Q: The target is a gamma-glutamylcyclotransferase family protein from Desulfovibrionaceae, or possibly one domain of it: MQTHLVFVYGTLRQGFSNHGLMHGARFLGAARTKESFALYCETIPYVCTKTRVSPIIGEVYEVDSALLAALDRLEEHPRWYERRPARILLNDSGQEMTAWCYFNDHPRGVLVPCGDFADAARASDRDVARVVAKGAGG

The starting design is an 82-residue helical minibinder: MSDRERLSRLYLAMQRGFEGEIMERIAARLGLTDDQFDELMIPPNVEMRRALRGGEDLEGALDVAERLLAELSDARREIEAQ

In silico complex, binder last:
């Protein structure tokens, strides 16, 4: 069976709502890009290859072709995000591998200097709690 | 608050308020396999993301987001009440 390595840095990561899509994937570990890129966020994260700011923080998964196709649909590859290979370092072992990464070179939002979407998401946690509470009342 | 800001907050609510484990339990409550639930969630996710980036029907995306958040919140409350 053909499998693919995918590096995810946003809503597909553990602790975020789209992570359920990865349930059939094999988790290889927390990781970062070897090369520096720029992470921007306006609700949705974008990794831009045109600016070098920091390694991008994320996770590596092994997925089958069907799951890769589902990820491509979610990310609207190639029209919105373009999936390209990137060099990745596993945090625990330092092992280097090449994995698919979803890039967008026309990003939106504000720079996240540390390269970690969790920092941007954590900054909005209070607003999320208010919205969830109000939606439940409807 | 603008409609785009409201959609952004609703989208973030789903990202942070409904972690993967919670979503798996919701799928089971709805009688769906994890795969079925994940596939069901792709089109509305894409619709909301398109509206957030300014290219699509914002009002329609808001309606979808509000209904989905309400249903997910109801399911979460039932699960947590046990």

What is the site like?

A: It spans target helices bearing Ser17, Leu21, Arg73 and Leu74, and loops bearing Phe16, Thr43 and Glu76. All structures and binding effects here are predicted rather than measured. Each mutant is compared with the parent sequence, the best binder design so far.

Q: What comes of leucine in place of the binder's Asp34, glutamine in place of Asp35 and leucine in place of Arg53?

A: Together they are predicted to be harmless, and the parent sequence stays. Positions 34 and 35 trade target His23 for its neighbours. Leu53 loses the salt bridge to target Glu76 but still touches Trp80 and Arg108, so gains may offset losses.

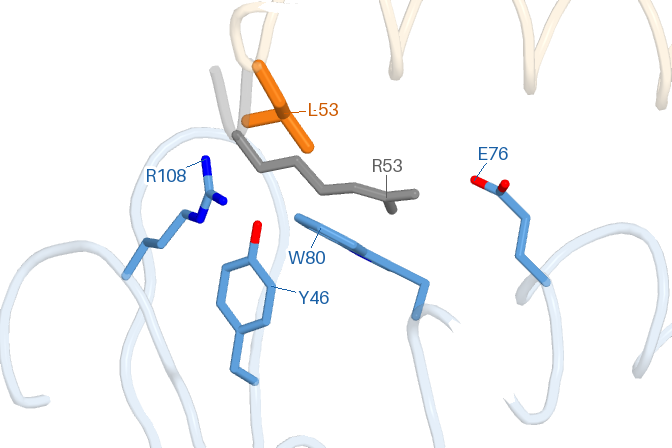
Leucine in place of Arg53 near target Glu76, Trp80 and Arg108, with the old side chain gray, the new orange and the target blue. Throughout, dashed lines are the polar contacts of just the one model drawn; the text follows the consensus of the predictions, so the two can differ.

Q: And alanine in place of Arg77?

A: It ranks about the same. Neither side chain on the fourth helix keeps contact with the target.

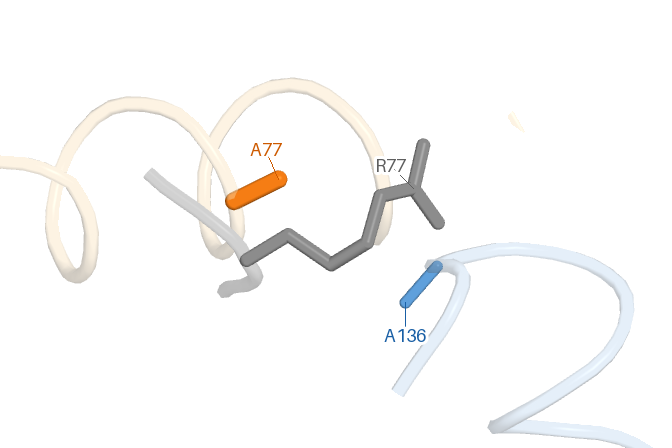
Alanine in place of Arg77, near target Ala136.

Q: Isoleucine in place of Ala13, with alanine in place of Ile42?

A: A large predicted loss, with no reliable placement on the target. Ala13 lies against target Val128 and Val131, and Ile42 against target Leu21 and Arg73. Crowding the first spot or hollowing the second could be responsible.

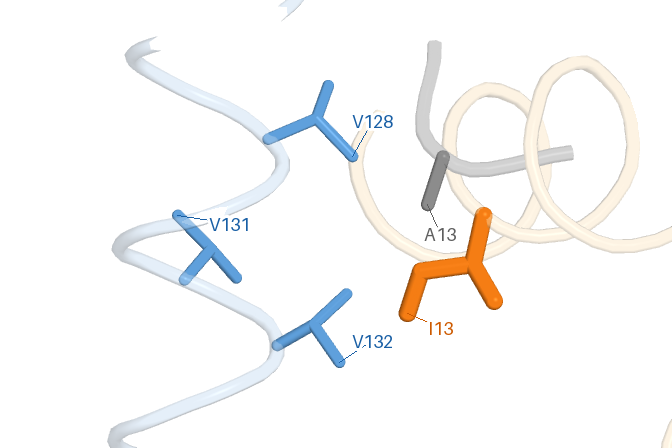
Isoleucine in place of Ala13, near target Val128 and Val131.

Q: Histidine in place of Ala13, with lysine in place of Arg53?

A: This is a far better predicted binder and becomes the parent sequence. His13 still touches target Val128, and Lys53 keeps arginine's partners. Binder Gln15 and Phe18 gain hydrogen bonds to the target backbone at Asn18 and Ser17, suggesting better seating, though neither mutation can be credited alone.

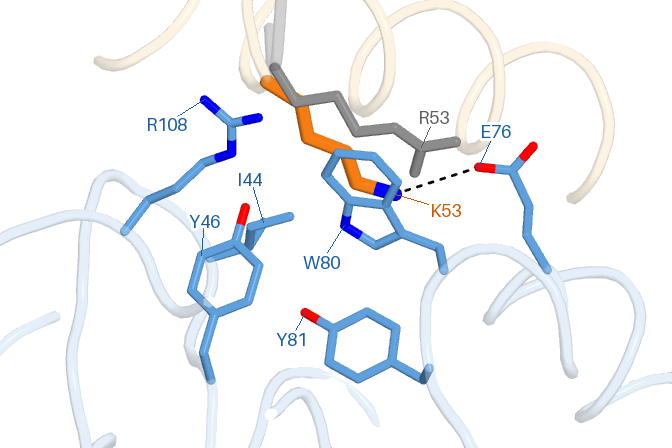
Lysine in place of Arg53, near target Glu76, Trp80 and Arg108.

Q: What about arginine in place of Val46?

A: It ranks far lower, and its placement becomes uncertain. Valine, on the third helix, rests against target Leu74 and Glu76, probably leaving too little room for arginine.

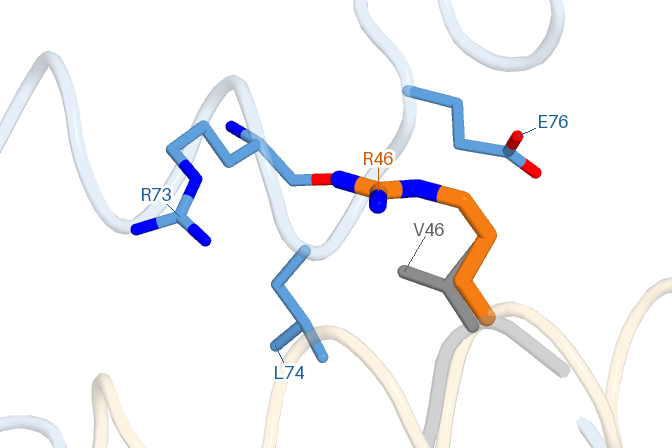
Arginine in place of Val46, overlaid on the parent's pose near target Leu74 and Glu76.

Q: Tryptophan in place of Ser8, with glycine in place of Arg9?

A: The pair is predicted to be very harmful. Trp8 touches target Glu42 and Thr43 but lacks serine's hydrogen bond to Thr43, while Gly9 loses target Val131. Binder Arg4 loses its salt bridge, and glycine may loosen the first helix.

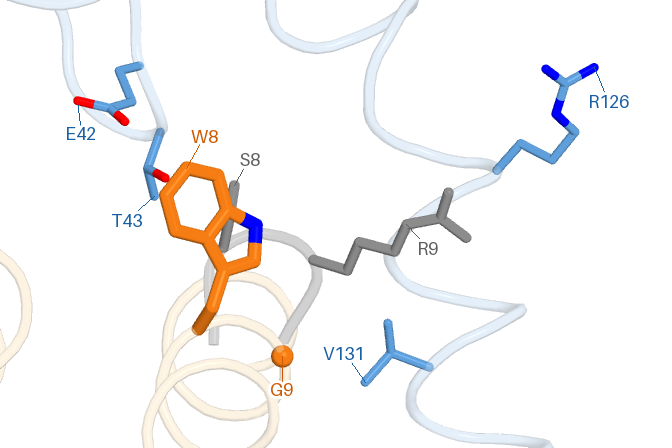
Tryptophan and glycine in place of Ser8 and Arg9, near target Glu42, Thr43 and Val131.

Q: Tyrosine in place of Phe18?

A: A poorer predicted binder. This loop residue loses its backbone hydrogen bond with target Ser17 and only grazes the surface; perhaps the added hydroxyl shifts the loop.

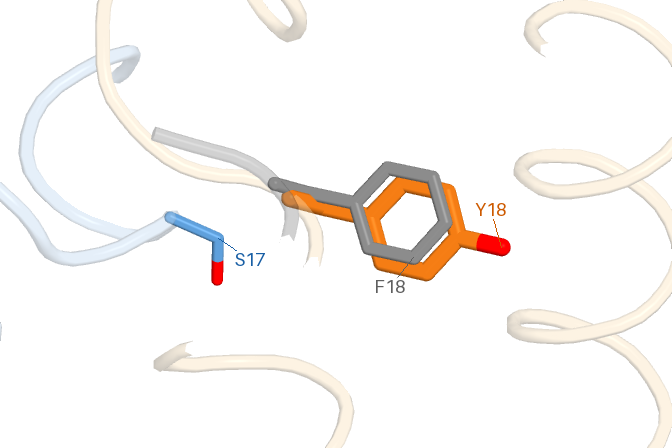
Tyrosine in place of Phe18, near target Ser17.

Q: Serine in place of Met41, with isoleucine in place of Arg49?

A: The predicted loss is large, leaving no dependable complex. Met41 only brushes the target, whereas Arg49 hydrogen-bonds to target Thr11, lies against Ile44 and Leu74, and pairs with Glu75. Losing that reach and charge seems the likelier cause, but it is not isolated.

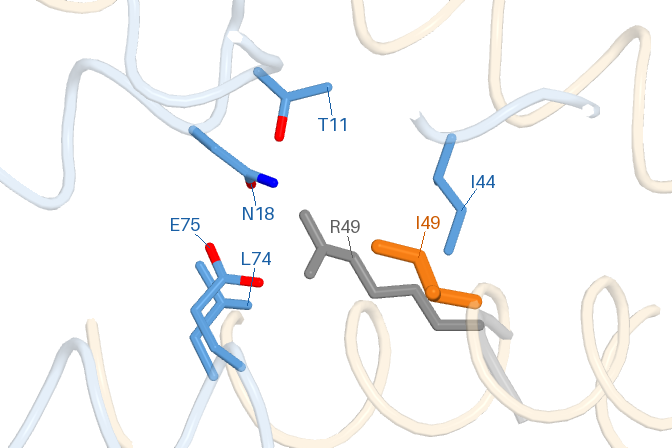
Isoleucine in place of Arg49, overlaid on the parent's pose near target Thr11 and Glu75.

Q: Tyrosine in place of Ile42, with phenylalanine in place of Glu66?

A: This ranks far lower, without a clear docking position. Glu66 has no lasting target contact, but Ile42 nestles among target Leu21, Ala70 and Arg73, where a ring may not fit.

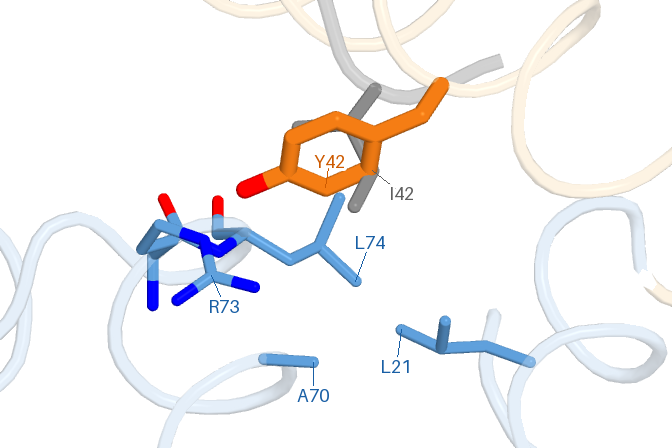
Tyrosine in place of Ile42, near target Leu21, Ala70 and Arg73.

Q: Glutamate in place of Gln15, with arginine in place of Asp38?

A: They are predicted to be harmful. Glu15 keeps the backbone pairing with target Ser17 but loses the hydrogen bonds to Asn18. Arg38 bonds to the target backbone at Leu21 and His23 instead of the histidine side chain. Partly burying a charge at position 15 may be costly.

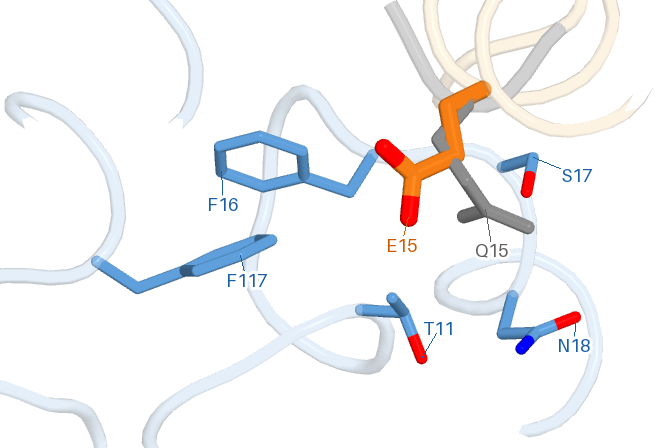
Glutamate in place of Gln15, near target Thr11, Ser17 and Asn18.

Q: Serine in place of Arg6, threonine in place of Leu12 and tyrosine in place of Arg16?

A: A far poorer predicted binder, with no trustworthy pose. Arg6 is peripheral, but Leu12 covers target Thr43 and Arg16 lies along target Phe16 and Asp125, so disturbed first-helix packing is plausible.

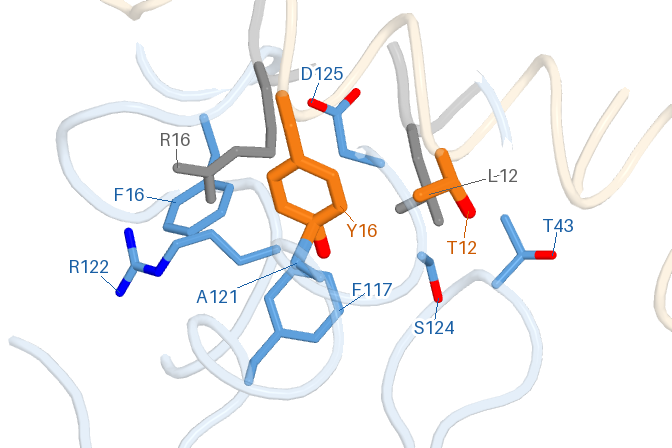
Tyrosine and threonine in place of Arg16 and Leu12, near target Phe16, Thr43 and Asp125.

Q: Leucine in place of Gln15, aspartate in place of Glu39 and arginine in place of Lys53?

A: A predicted gain, and all three enter the parent sequence. Leu15 gives up glutamine's side-chain hydrogen bonds but still touches target Thr11 and pairs with the Ser17 backbone. Asp39 retains the salt bridge to target Arg73, and the restored Arg53 adds packing against target Arg108. Their separate contributions are unknown.

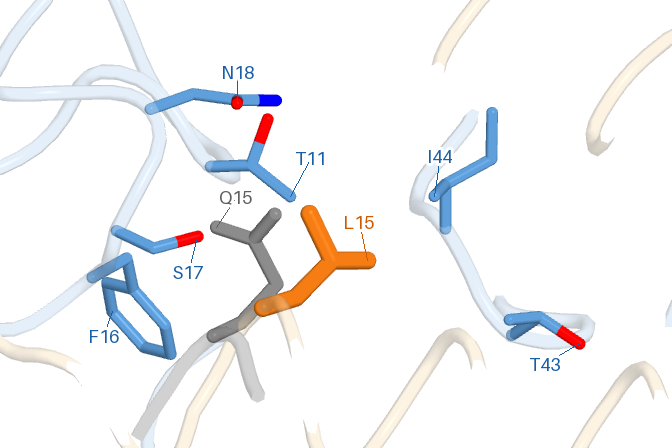
Leucine in place of Gln15, near target Thr11, Ser17 and Asn18.

Q: Glutamate in place of Tyr11, valine in place of Leu15 and glutamine in place of Arg53?

A: The mutant ranks far lower and cannot be placed confidently. It removes the ring against target Thr43 and Ile44, shortens the side chain at target Thr11, and drops the charge pairing with target Glu76. Any of these could matter.

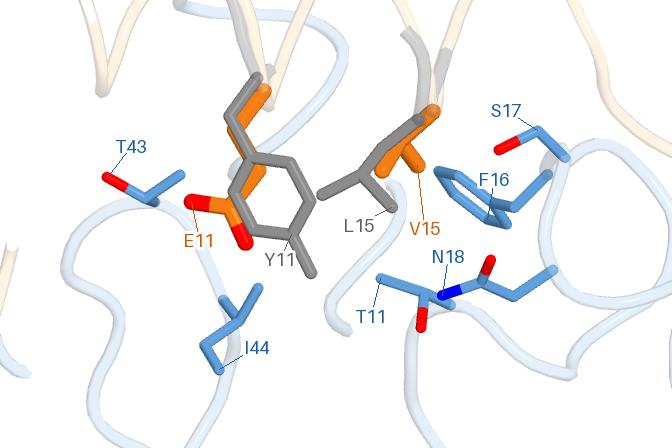
Valine and glutamate in place of Leu15 and Tyr11, overlaid on the parent's pose near target Thr11, Thr43 and Ile44.

Q: Tryptophan in place of Tyr11?

A: That is predicted to be very harmful. The ring still meets target Thr43 and Ile44, but binder Met14 loses its backbone hydrogen bond to target Ser17. The extra bulk may displace the helix.

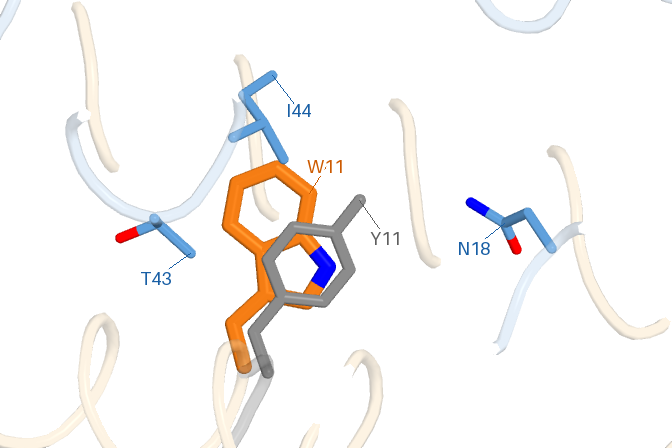
Tryptophan in place of Tyr11, near target Thr43 and Ile44.

Q: Arginine in place of Glu24?

A: The ranking is essentially unchanged, so the parent sequence stays. This second-helix position goes from no lasting contact to merely skimming target His19 and Gly20.

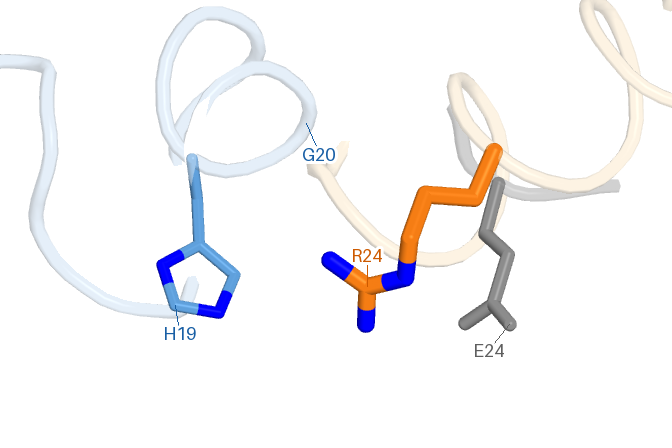
Arginine in place of Glu24, near target His19 and Gly20.

Q: Glycine in place of Arg16, with isoleucine in place of Leu52?

A: They bring a large predicted loss. Glycine abandons target Phe16 and Ala121, while position 52 moves from target Thr43 to Ile44. Binder Met14 again loses its bond to target Ser17, possibly reflecting a less steady helix.

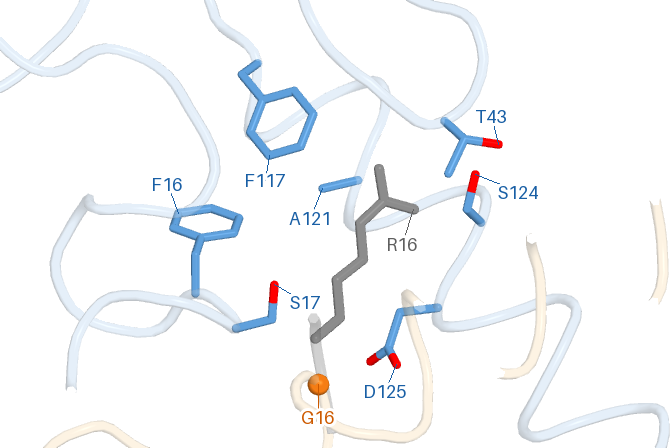
Glycine in place of Arg16, near target Phe16, Ala121 and Asp125.

Q: Glutamine in place of Arg6, leucine in place of Ile42 and histidine in place of Arg50?

A: This is a far poorer predicted binder, its position unresolved. Arg6 has no steady target partner. Leucine may fit target Leu21, Ala70, Arg73 and Leu74 less well than isoleucine, and histidine is unlikely to preserve Arg50's salt bridge with target Glu76.

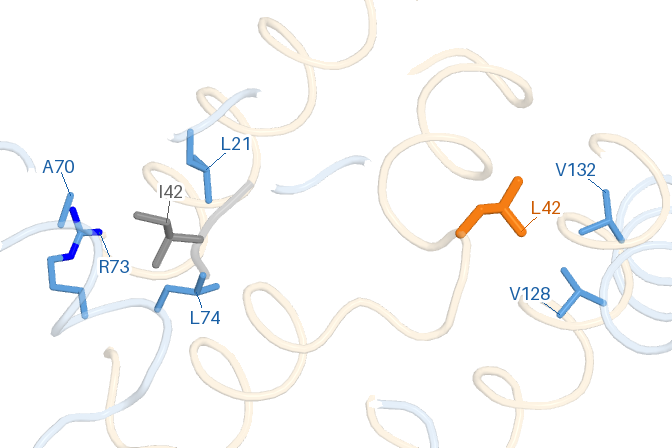
Leucine in place of Ile42, overlaid on the parent's pose near target Leu21 and Leu74.

Q: Isoleucine in place of Met14?

A: It is predicted to be helpful and joins the parent sequence. Both residues make the same backbone hydrogen bond to target Ser17, so the contacts do not explain the gain.

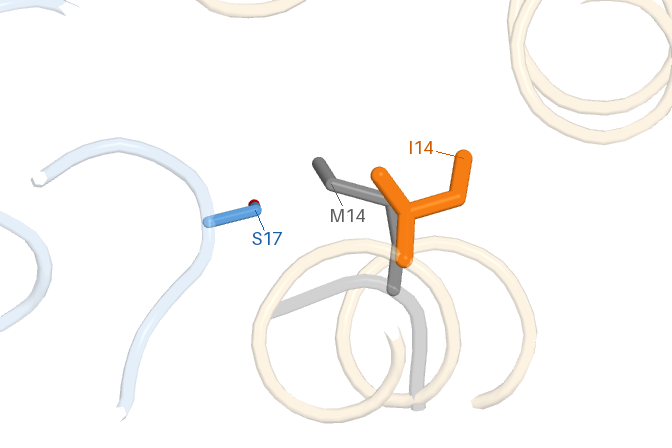
Isoleucine in place of Met14, near target Ser17.

Q: Aspartate in place of Ile22, valine in place of Ala28 and tyrosine in place of Leu68?

A: They are predicted to be harmless but are not kept. None of these positions holds a target contact before or after, although some contacts shift elsewhere.

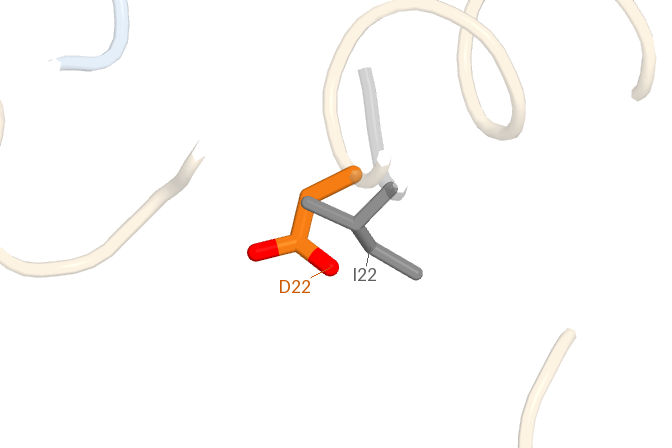
Aspartate in place of Ile22, with no target residue nearby.

Q: Which design is best overall?

A: The one carrying His13, Ile14, Leu15 and Asp39, which ranks far higher than the start and has a confidently predicted interface: MSDRERLSRLYLHILRGFEGEIMERIAARLGLTDDQFDDLMIPPNVEMRRALRGGEDLEGALDVAERLLAELSDARREIEAQ

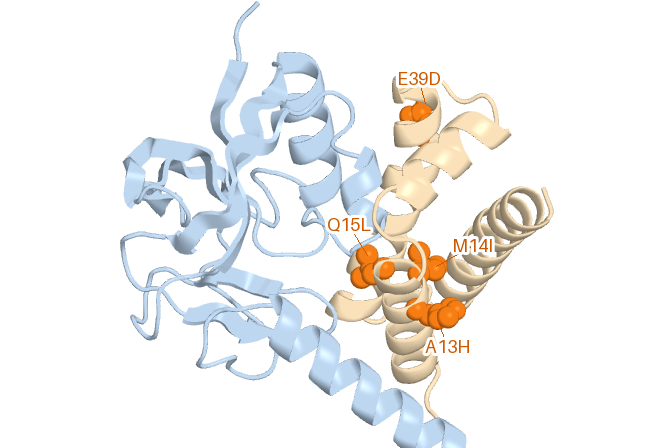
The final complex, with the target pale blue, the binder pale orange and side chains that differ from the start as orange spheres.

Q: What does this target want from a binder?

A: The predictions favor an interface carried by the first and third helices. On the first, they favor Ser8 and Tyr11 at target Thr43, Arg16 along target Phe16, and nonpolar Ile14 and Leu15 with their backbones bonded to target Ser17. On the third, they favor compact, branched Ile42 and Val46 around target Leu74, an acid at 39 facing target Arg73, and positive side chains at 49, 50 and 53 facing target Glu75 and Glu76, though one mutant tolerates leucine at 53.

They disfavor tryptophan at binder position 11, tyrosine at 18 and arginine at 46. Reshaping Ile42, putting glycine in the first helix, charging position 15 and removing Arg49 or Arg50 also look risky, although that evidence comes only from combined mutations.